User: The target is the TonB C-terminal domain-containing protein from Marinobacter similis, possibly just one domain of it.

Target sequence: MASKAQQQSTGRASQERAGGTRGDAKSYFAKLMAWLHQHKDYPPELKKEKVQGVVVIKFSINQRGEVISASIKTGSGHASLDQAALDMLERANPVPPIPEAMARERLTLAIPVEYSLITR

Starting nanobody, numbered sequentially: DVQLVESGGGLVHPGGSLRLSCAASGRTSDILTMGWFRQAPGKDREFVAAISWYEGSTQYADSVQGRFTISRDNDKNSVYLQMNSLKPEDTAVYYCAATEEYNGFPEEEDFDYWGRGTQVTVSS

Modelled complex:
Amino acid sequence: MASKAQQQSTGRASQERAGGTRGDAKSYFAKLMAWLHQHKDYPPELKKEKVQGVVVIKFSINQRGEVISASIKTGSGHASLDQAALDMLERANPVPPIPEAMARERLTLAIPVEYSLITR
Amino acid sequence: DVQLVESGGGLVHPGGSLRLSCAASGRTSDILTMGWFRQAPGKDREFVAAISWYEGSTQYADSVQGRFTISRDNDKNSVYLQMNSLKPEDTAVYYCAATEEYNGFPEEEDFDYWGRGTQVTVSS
């Protein structure tokens, strides 16, 4: 099941490098999402059983990119997929550090993690 | 400490278009996600659209997908909702909302700051 949470923005057509906080923050979030994606594994048992869904995880990081809290905000309906999403976050920890230009000690994120058998 | 002010609501015939604006002021440097919700009389407030402030990824409710477009102007601390192909079912008070979380799956309870709303009426 494809959800609206998986729809991406098309904001890449014209990138302008401002040389300021906004440019650094934009690059950081793209880098963070790519980093999380690199650590996403679809557990083979769940793939064989065709278990699919979207898990929304909520987590906070400190300035060094260390995960300081994590939970399931919205479950997929399958505890095994929910755990797979938390395991992904654990493998990705630490994530890229918060850029100094953002001037933030912490970030809190709610991220949908989709487990789908559709090729992308 | 964050104030959100909506504008652009009004009366429009079915099939018409409106563009809503939301200007943020105050302590806005920590805002990471902004969005629009709406509430028709006698109904619960429902999600319409959201945009992540820095990288611009968007989310839409199924009922408005393909008809509404959310966008942002970072220089003016503003977000916009372009509403096309309006239907009577789109009649509601539209609220701007903001949160300090990076939120890729927005729900009403995730938002801490709310505007007062702007009325949109789609009627013959």
């Amino acid at each position: 099941m494809a959800s609206k949470a998986q729809q991406q923005s098309t904001g890449r057509a014209s990138q302008e490098r401002a040389g300021g906080t906004r440019g650094d923050a934009k690059s950081y979030f793209a880098k963070l999402m790519a980093w999380l994606h690199q650590h996403k594994d679809y557990p083979p048992e769940l793939k064989k059983e065709k278990v699919q869904g979207v898990v929304v995880i909520k987590f906070s990081i400190n300035q060094r990119g260390e995960v300081i809290s994590a939970s399931i905000k919205t479950g997929s309906g399958h505890a095994s997929l929910d755990q797979a999403a938390l395991d992904m976050l654990e493998r990705a920890n630490p994530v890229p550090p918060i850029p100094e230009a953002m001037a933030r000690e912490r970030l809190t994120l709610a991220i949908p993690v989709e487990y789908s058998l559709i090729t992308r | 400490d964050v104030q959100l002010v909506e504008s652009g609501g009004g009366l429009v015939h079915p099939g018409g278009s409106l563009r809503l604006s939301c200007a943020a002021s105050g302590r806005t440097s920590d805002i990471l996600t902004m969005g629009w919700f709406r509430q028709a009389p006698g109904k619960d407030r429902e999600f319409v659209a959201a945009i992540s402030w820095y990288e611009g990824s968007t989310q839409y409710a199924d009922s408005v997908q393909g008809r509404f477009t959310i966008s942002r102007d970072n220089d003016k601390n503003s977000v916009y909702l372009q509403m096309n192909s309006l239907k009577p079912e789109d009649t509601a008070v539209y609220y701007c909302a903001a949160t300090e979380e990076y939120n890729g799956f927005p729900e009403e309870e995730d938002f801490d700051y709310w505007g007062r709303g702007t009325q949109v009426t789609v009627s013959s």

Reply: All structures here are computed, and every verdict on binding comes from a predicted score for the interface, not from a measurement.

User: What happens with E to Q at position 100, F to I at 105 and D to Q at 110, all in the nanobody's CDR3?

Reply: Predicted binding is greatly reduced, with no reliable pose. In the starting design, E100 only grazes target R104, F105 rests on target V56 and P112, and D110 forms a salt bridge with target K73. Glutamine cannot supply that negative charge, which may matter, but the three effects are inseparable.

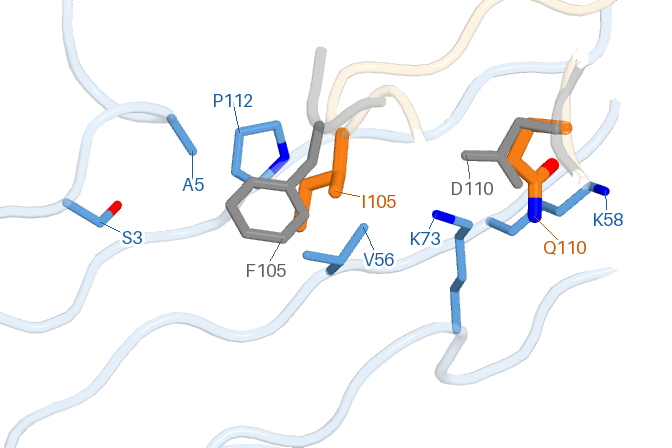
F to I at 105 and D to Q at 110, overlaid on the earlier pose near target V56, K73 and P112, with old side chains gray, new ones orange and target residues blue. Each close-up shows one of several predicted models, with close polar atoms joined by dashes; the text goes by what most predictions agree on, which may be fewer bonds.

User: How about S to L at position 57 in CDR2, with Y to F at 102 in CDR3?

Reply: This design scores far below the starting one. Neither residue at 57 makes steady contact. F102 keeps the tyrosine's packing against target F29, M33, L109 and I111, and its backbone hydrogen bonds with target T108 and A110. The pose shifts, however: binder E55 reaches target F29, while binder E107 loses its salt bridge to target K73.

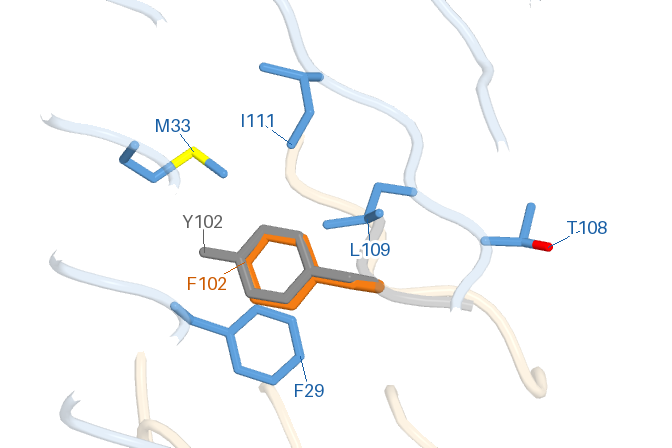
Y to F at 102, beside target F29, M33, L109 and I111.

User: And G to S at position 56 with S to N at 57?

Reply: It underperforms badly in silico. Neither CDR2 position holds the target before or after, so their contacts don't explain the drop. The pose moves, perhaps because the loop's shape changes.

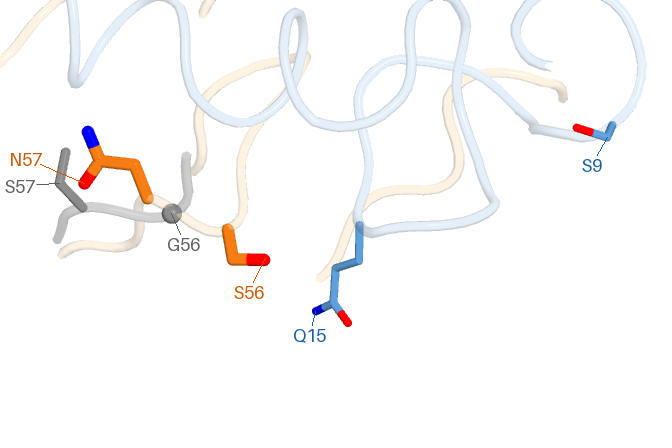
G to S at 56 and S to N at 57, with target S9 and Q15.

User: What about N to M at position 103, F to M at 105 and D to L at 110?

Reply: The design is far inferior by the score and has no trustworthy pose. These substitutions alter a faint contact with target A110, replace the ring against target V56 and P112, and again remove an acid paired with target K73.

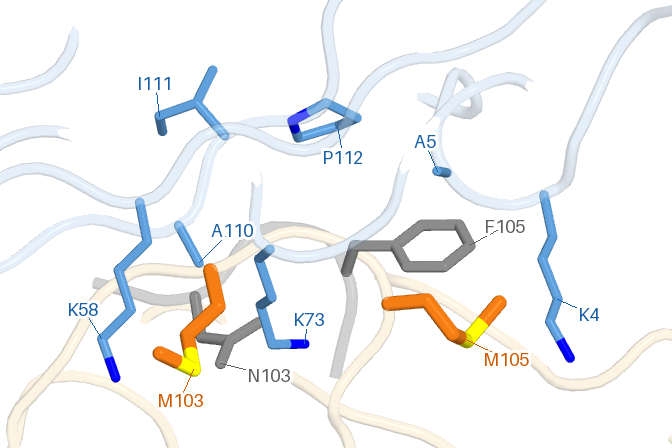
N to M at 103 and F to M at 105, overlaid on the earlier pose near target K73, A110 and P112.

User: Suppose it's E to D at position 55, Y to F at 102 and G to L at 104?

Reply: Predicted binding is sharply reduced. The shorter D55 loses the glutamate's contact with target K26, and F102 no longer reaches target M33. L104 keeps the glycine's backbone hydrogen bond with target A110 and adds packing against target P112. Meanwhile the pose shifts, and binder D30 loses its salt bridge with target R104.

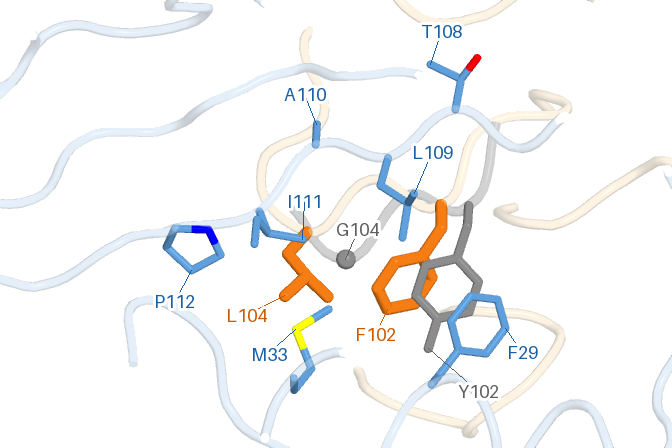
Y to F at 102 and G to L at 104, near target F29, M33, A110 and P112.

User: How does D to A at position 30 in CDR1 fare, with E to M at 55 and F to M at 105?

Reply: It outperforms the starting design in silico and becomes the current lead, carrying all three substitutions forward. Binder A30 gives up the salt bridge to target R104 but keeps the backbone hydrogen bond. M55 trades target K26 for F29 and A30 on the same helix, while binder Y54 picks up K26. M105 still covers target V56 and P112, though the backbone bond to target K73 goes. A flexible, nonpolar methionine plausibly suits that greasy helix patch, but no substitution can be credited individually.

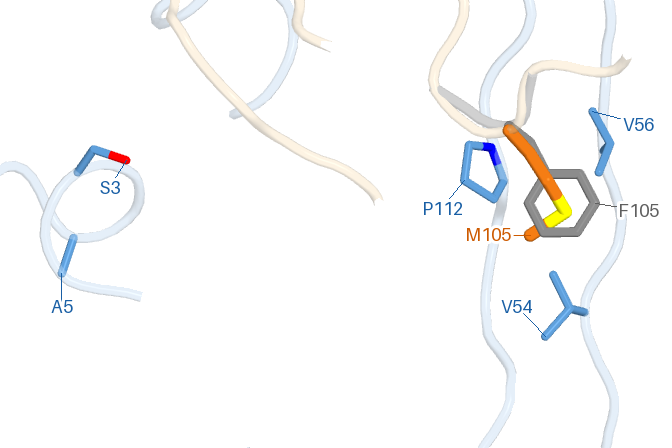
F to M at 105, beside target V56 and P112.

User: On that lead, what do Y to F at position 102 and G to L at 104 do?

Reply: Predicted binding is improved, and this design becomes the current lead. F102 lets go of target M33 but keeps its other contacts. L104 now lies against target M33, I111 and P112, nonpolar surface that glycine has no side chain to cover. The backbone bonds persist, and binder N103 settles against target A110. This pair also appears in the weaker design with D55, so its value seems to depend on the surrounding residues.

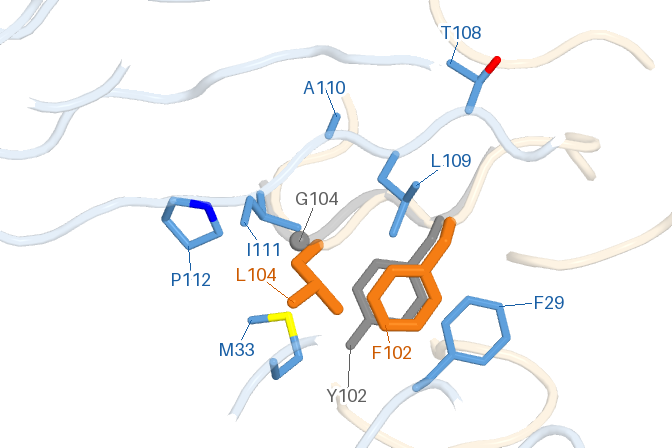
Y to F at 102 and G to L at 104, among target F29, M33, I111 and P112.

User: With those kept, what about F to I at position 102 and N to G at 103?

Reply: It scores far below the current lead, without a dependable pose. Isoleucine may not span target F29, L109 and I111 as the ring does. Glycine removes the side chain beside target A110 and could loosen this stretch of backbone.

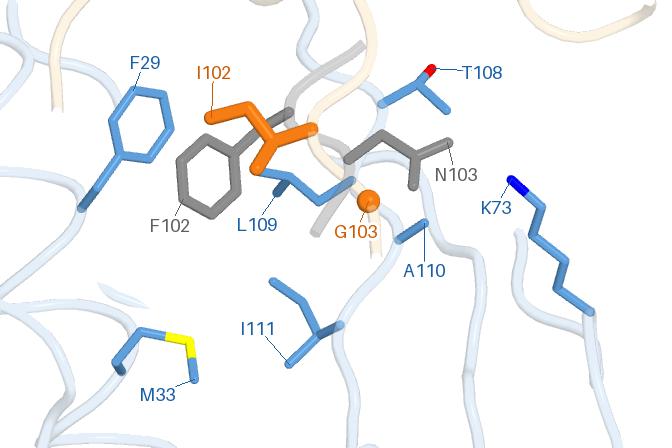
F to I at 102 and N to G at 103, near target F29, L109, A110 and I111.

User: And L to W at position 32 in CDR1, alongside F to I at 102?

Reply: This design also heavily underperforms the current lead in silico, and its placement is uncertain. L32 sits against target F29 and R104, where tryptophan may be too bulky. Losing the ring at binder 102 could equally be responsible.

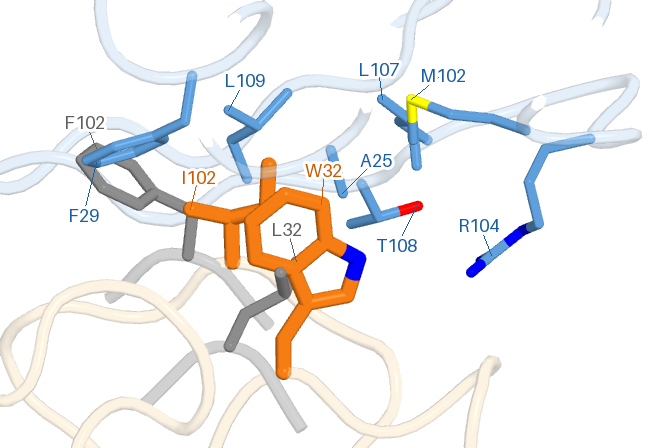
L to W at 32 and F to I at 102, near target F29, R104 and L109.

User: What comes of E to N at position 101, F to K at 102 and E to T at 107?

Reply: Predicted binding is severely reduced, and no convincing pose emerges. In the current lead, E101 pairs with target K58 and touches target T108, while E107 pairs with target K73. Both acids disappear, and a positive charge replaces a ring in nonpolar surroundings. Any of these could hurt.

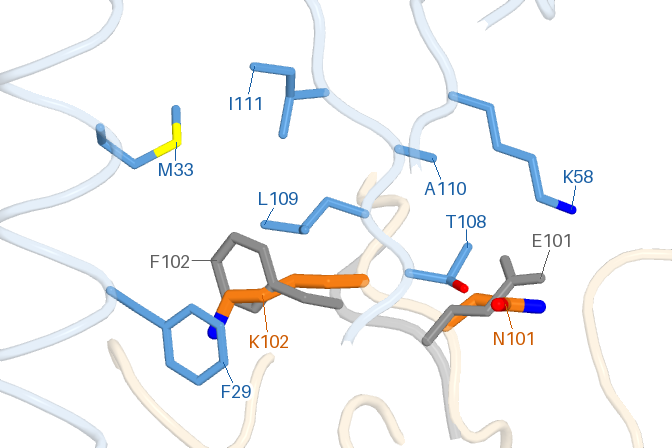
E to N at 101 and F to K at 102, overlaid on the earlier pose near target F29, K58 and I111.

User: How about E to L at position 100 and L to F at 104?

Reply: By the score, it is far inferior to the current lead. L100 gains a backbone hydrogen bond to target R104, which the glutamate only brushes. F104 keeps target A110 and P112 but loses M33 and I111, suggesting that a rigid ring fits less well than leucine. Binder E107 also loses its bridge to target K73.

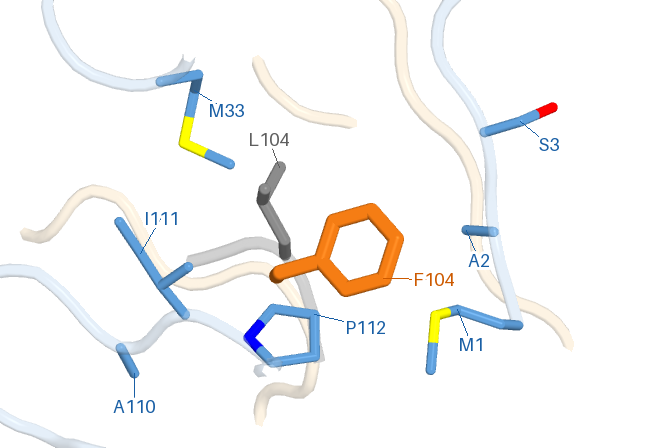
L to F at 104, near target M33, I111 and P112.

User: What about I to Q at position 31 and Y to F at 54?

Reply: It scores far below the current lead. I31 has no steady contact, and Q31 only skims target R104. Lacking the tyrosine's hydroxyl, F54 stays on target R22, A25 and F29 but loses K26. The pose shifts and binder L104 leaves target M33, though either substitution could be the cause.

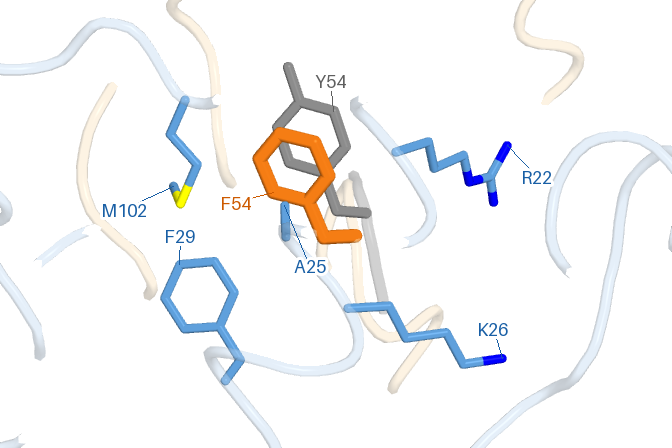
Y to F at 54, with the old binder overlaid on the new pose near target R22, A25, K26 and F29.

User: And I to A at position 31, Y to H at 54 and D to G at 110?

Reply: Predicted binding is strongly reduced, with no credible pose. Position 31 has no steady contact to lose, but the smaller, more polar histidine may cover the target's helix less well than Y54. Glycine also removes an acidic partner of target K73.

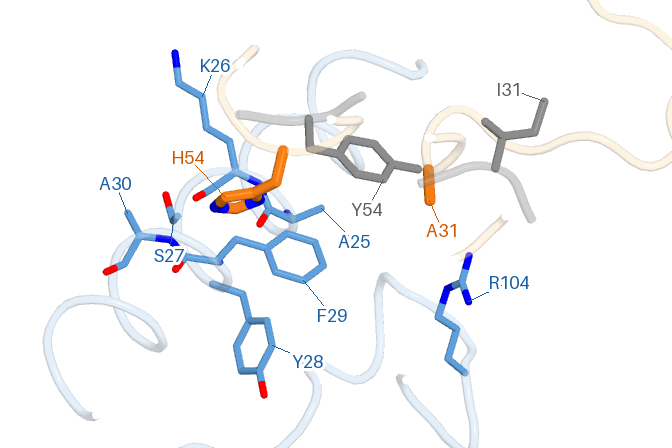
I to A at 31 and Y to H at 54, overlaid on the earlier pose near target A25, K26, F29 and R104.

User: What happens with A to W at position 30 and N to M at 103?

Reply: The design underperforms the current lead by a wide margin in silico. W30 keeps the backbone bond to target R104 and adds packing there, while M103 touches target A110 as asparagine does. Yet binder L104 loses target M33, and binder M105 loses target V56. The added bulk may disturb the fit of CDR3.

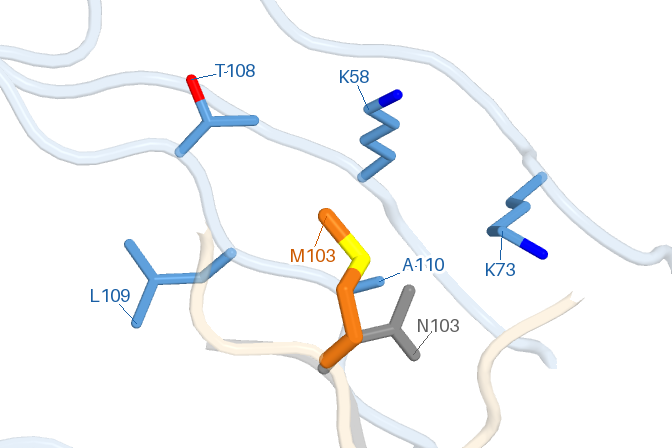
N to M at 103, near target T108, L109 and A110.

User: And A to K at position 30, L to E at 32 and D to W at 110?

Reply: It is far inferior by the score, and the pose is unresolved. Lysine brings a like charge near target R104, glutamate replaces a nonpolar contact with target F29, and tryptophan cannot form the salt bridge to target K73. Each is a plausible liability.

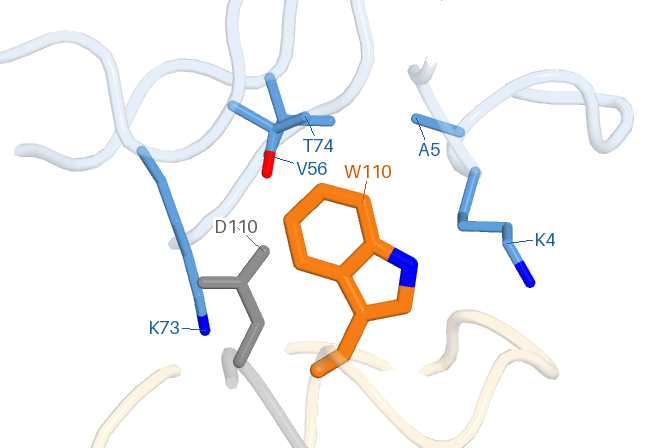
D to W at 110, near target V56, K73 and T74.

User: Which design is best overall?

Reply: It is the current lead, which scores far above the start and has a confidently predicted interface. It carries D to A at 30, E to M at 55, Y to F at 102, G to L at 104 and F to M at 105.

Its sequence is: DVQLVESGGGLVHPGGSLRLSCAASGRTSAILTMGWFRQAPGKDREFVAAISWYMGSTQYADSVQGRFTISRDNDKNSVYLQMNSLKPEDTAVYYCAATEEFNLMPEEEDFDYWGRGTQVTVSS

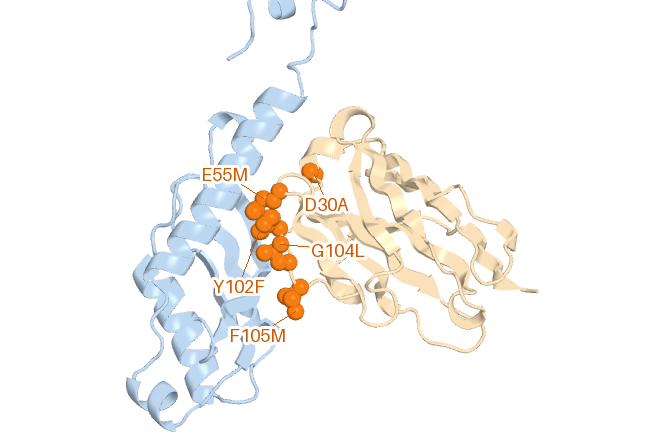
The final complex, with the target pale blue, the binder pale orange and side chains that differ from the start as orange spheres.

User: So what does this target want from a binder?

Reply: The predictions favor a CDR3 that hydrogen-bonds through binder backbone positions 102 and 104 to the target's strand at T108 and A110. Around those bonds, they favor an aromatic ring at 102, leucine at 104 and methionine at 105, together covering target F29, M33, V56, L109, I111 and P112. Binder L32, Y54 and M55 extend the cover around target F29, and a small residue at binder 30 suffices for the backbone bond to target R104.

Acids complete the predicted interface: binder E101 meets target K58, E107 and D110 meet target K73, and framework D75 meets target R22.

The predictions disfavor designs that remove the CDR3 acids, lose the ring at 102, replace L32 or Y54, or add bulk at 30 and 103. Even changes at the noncontacting positions 56 and 57 accompany large drops. Since every design combines substitutions, these preferences are inferences rather than isolated effects.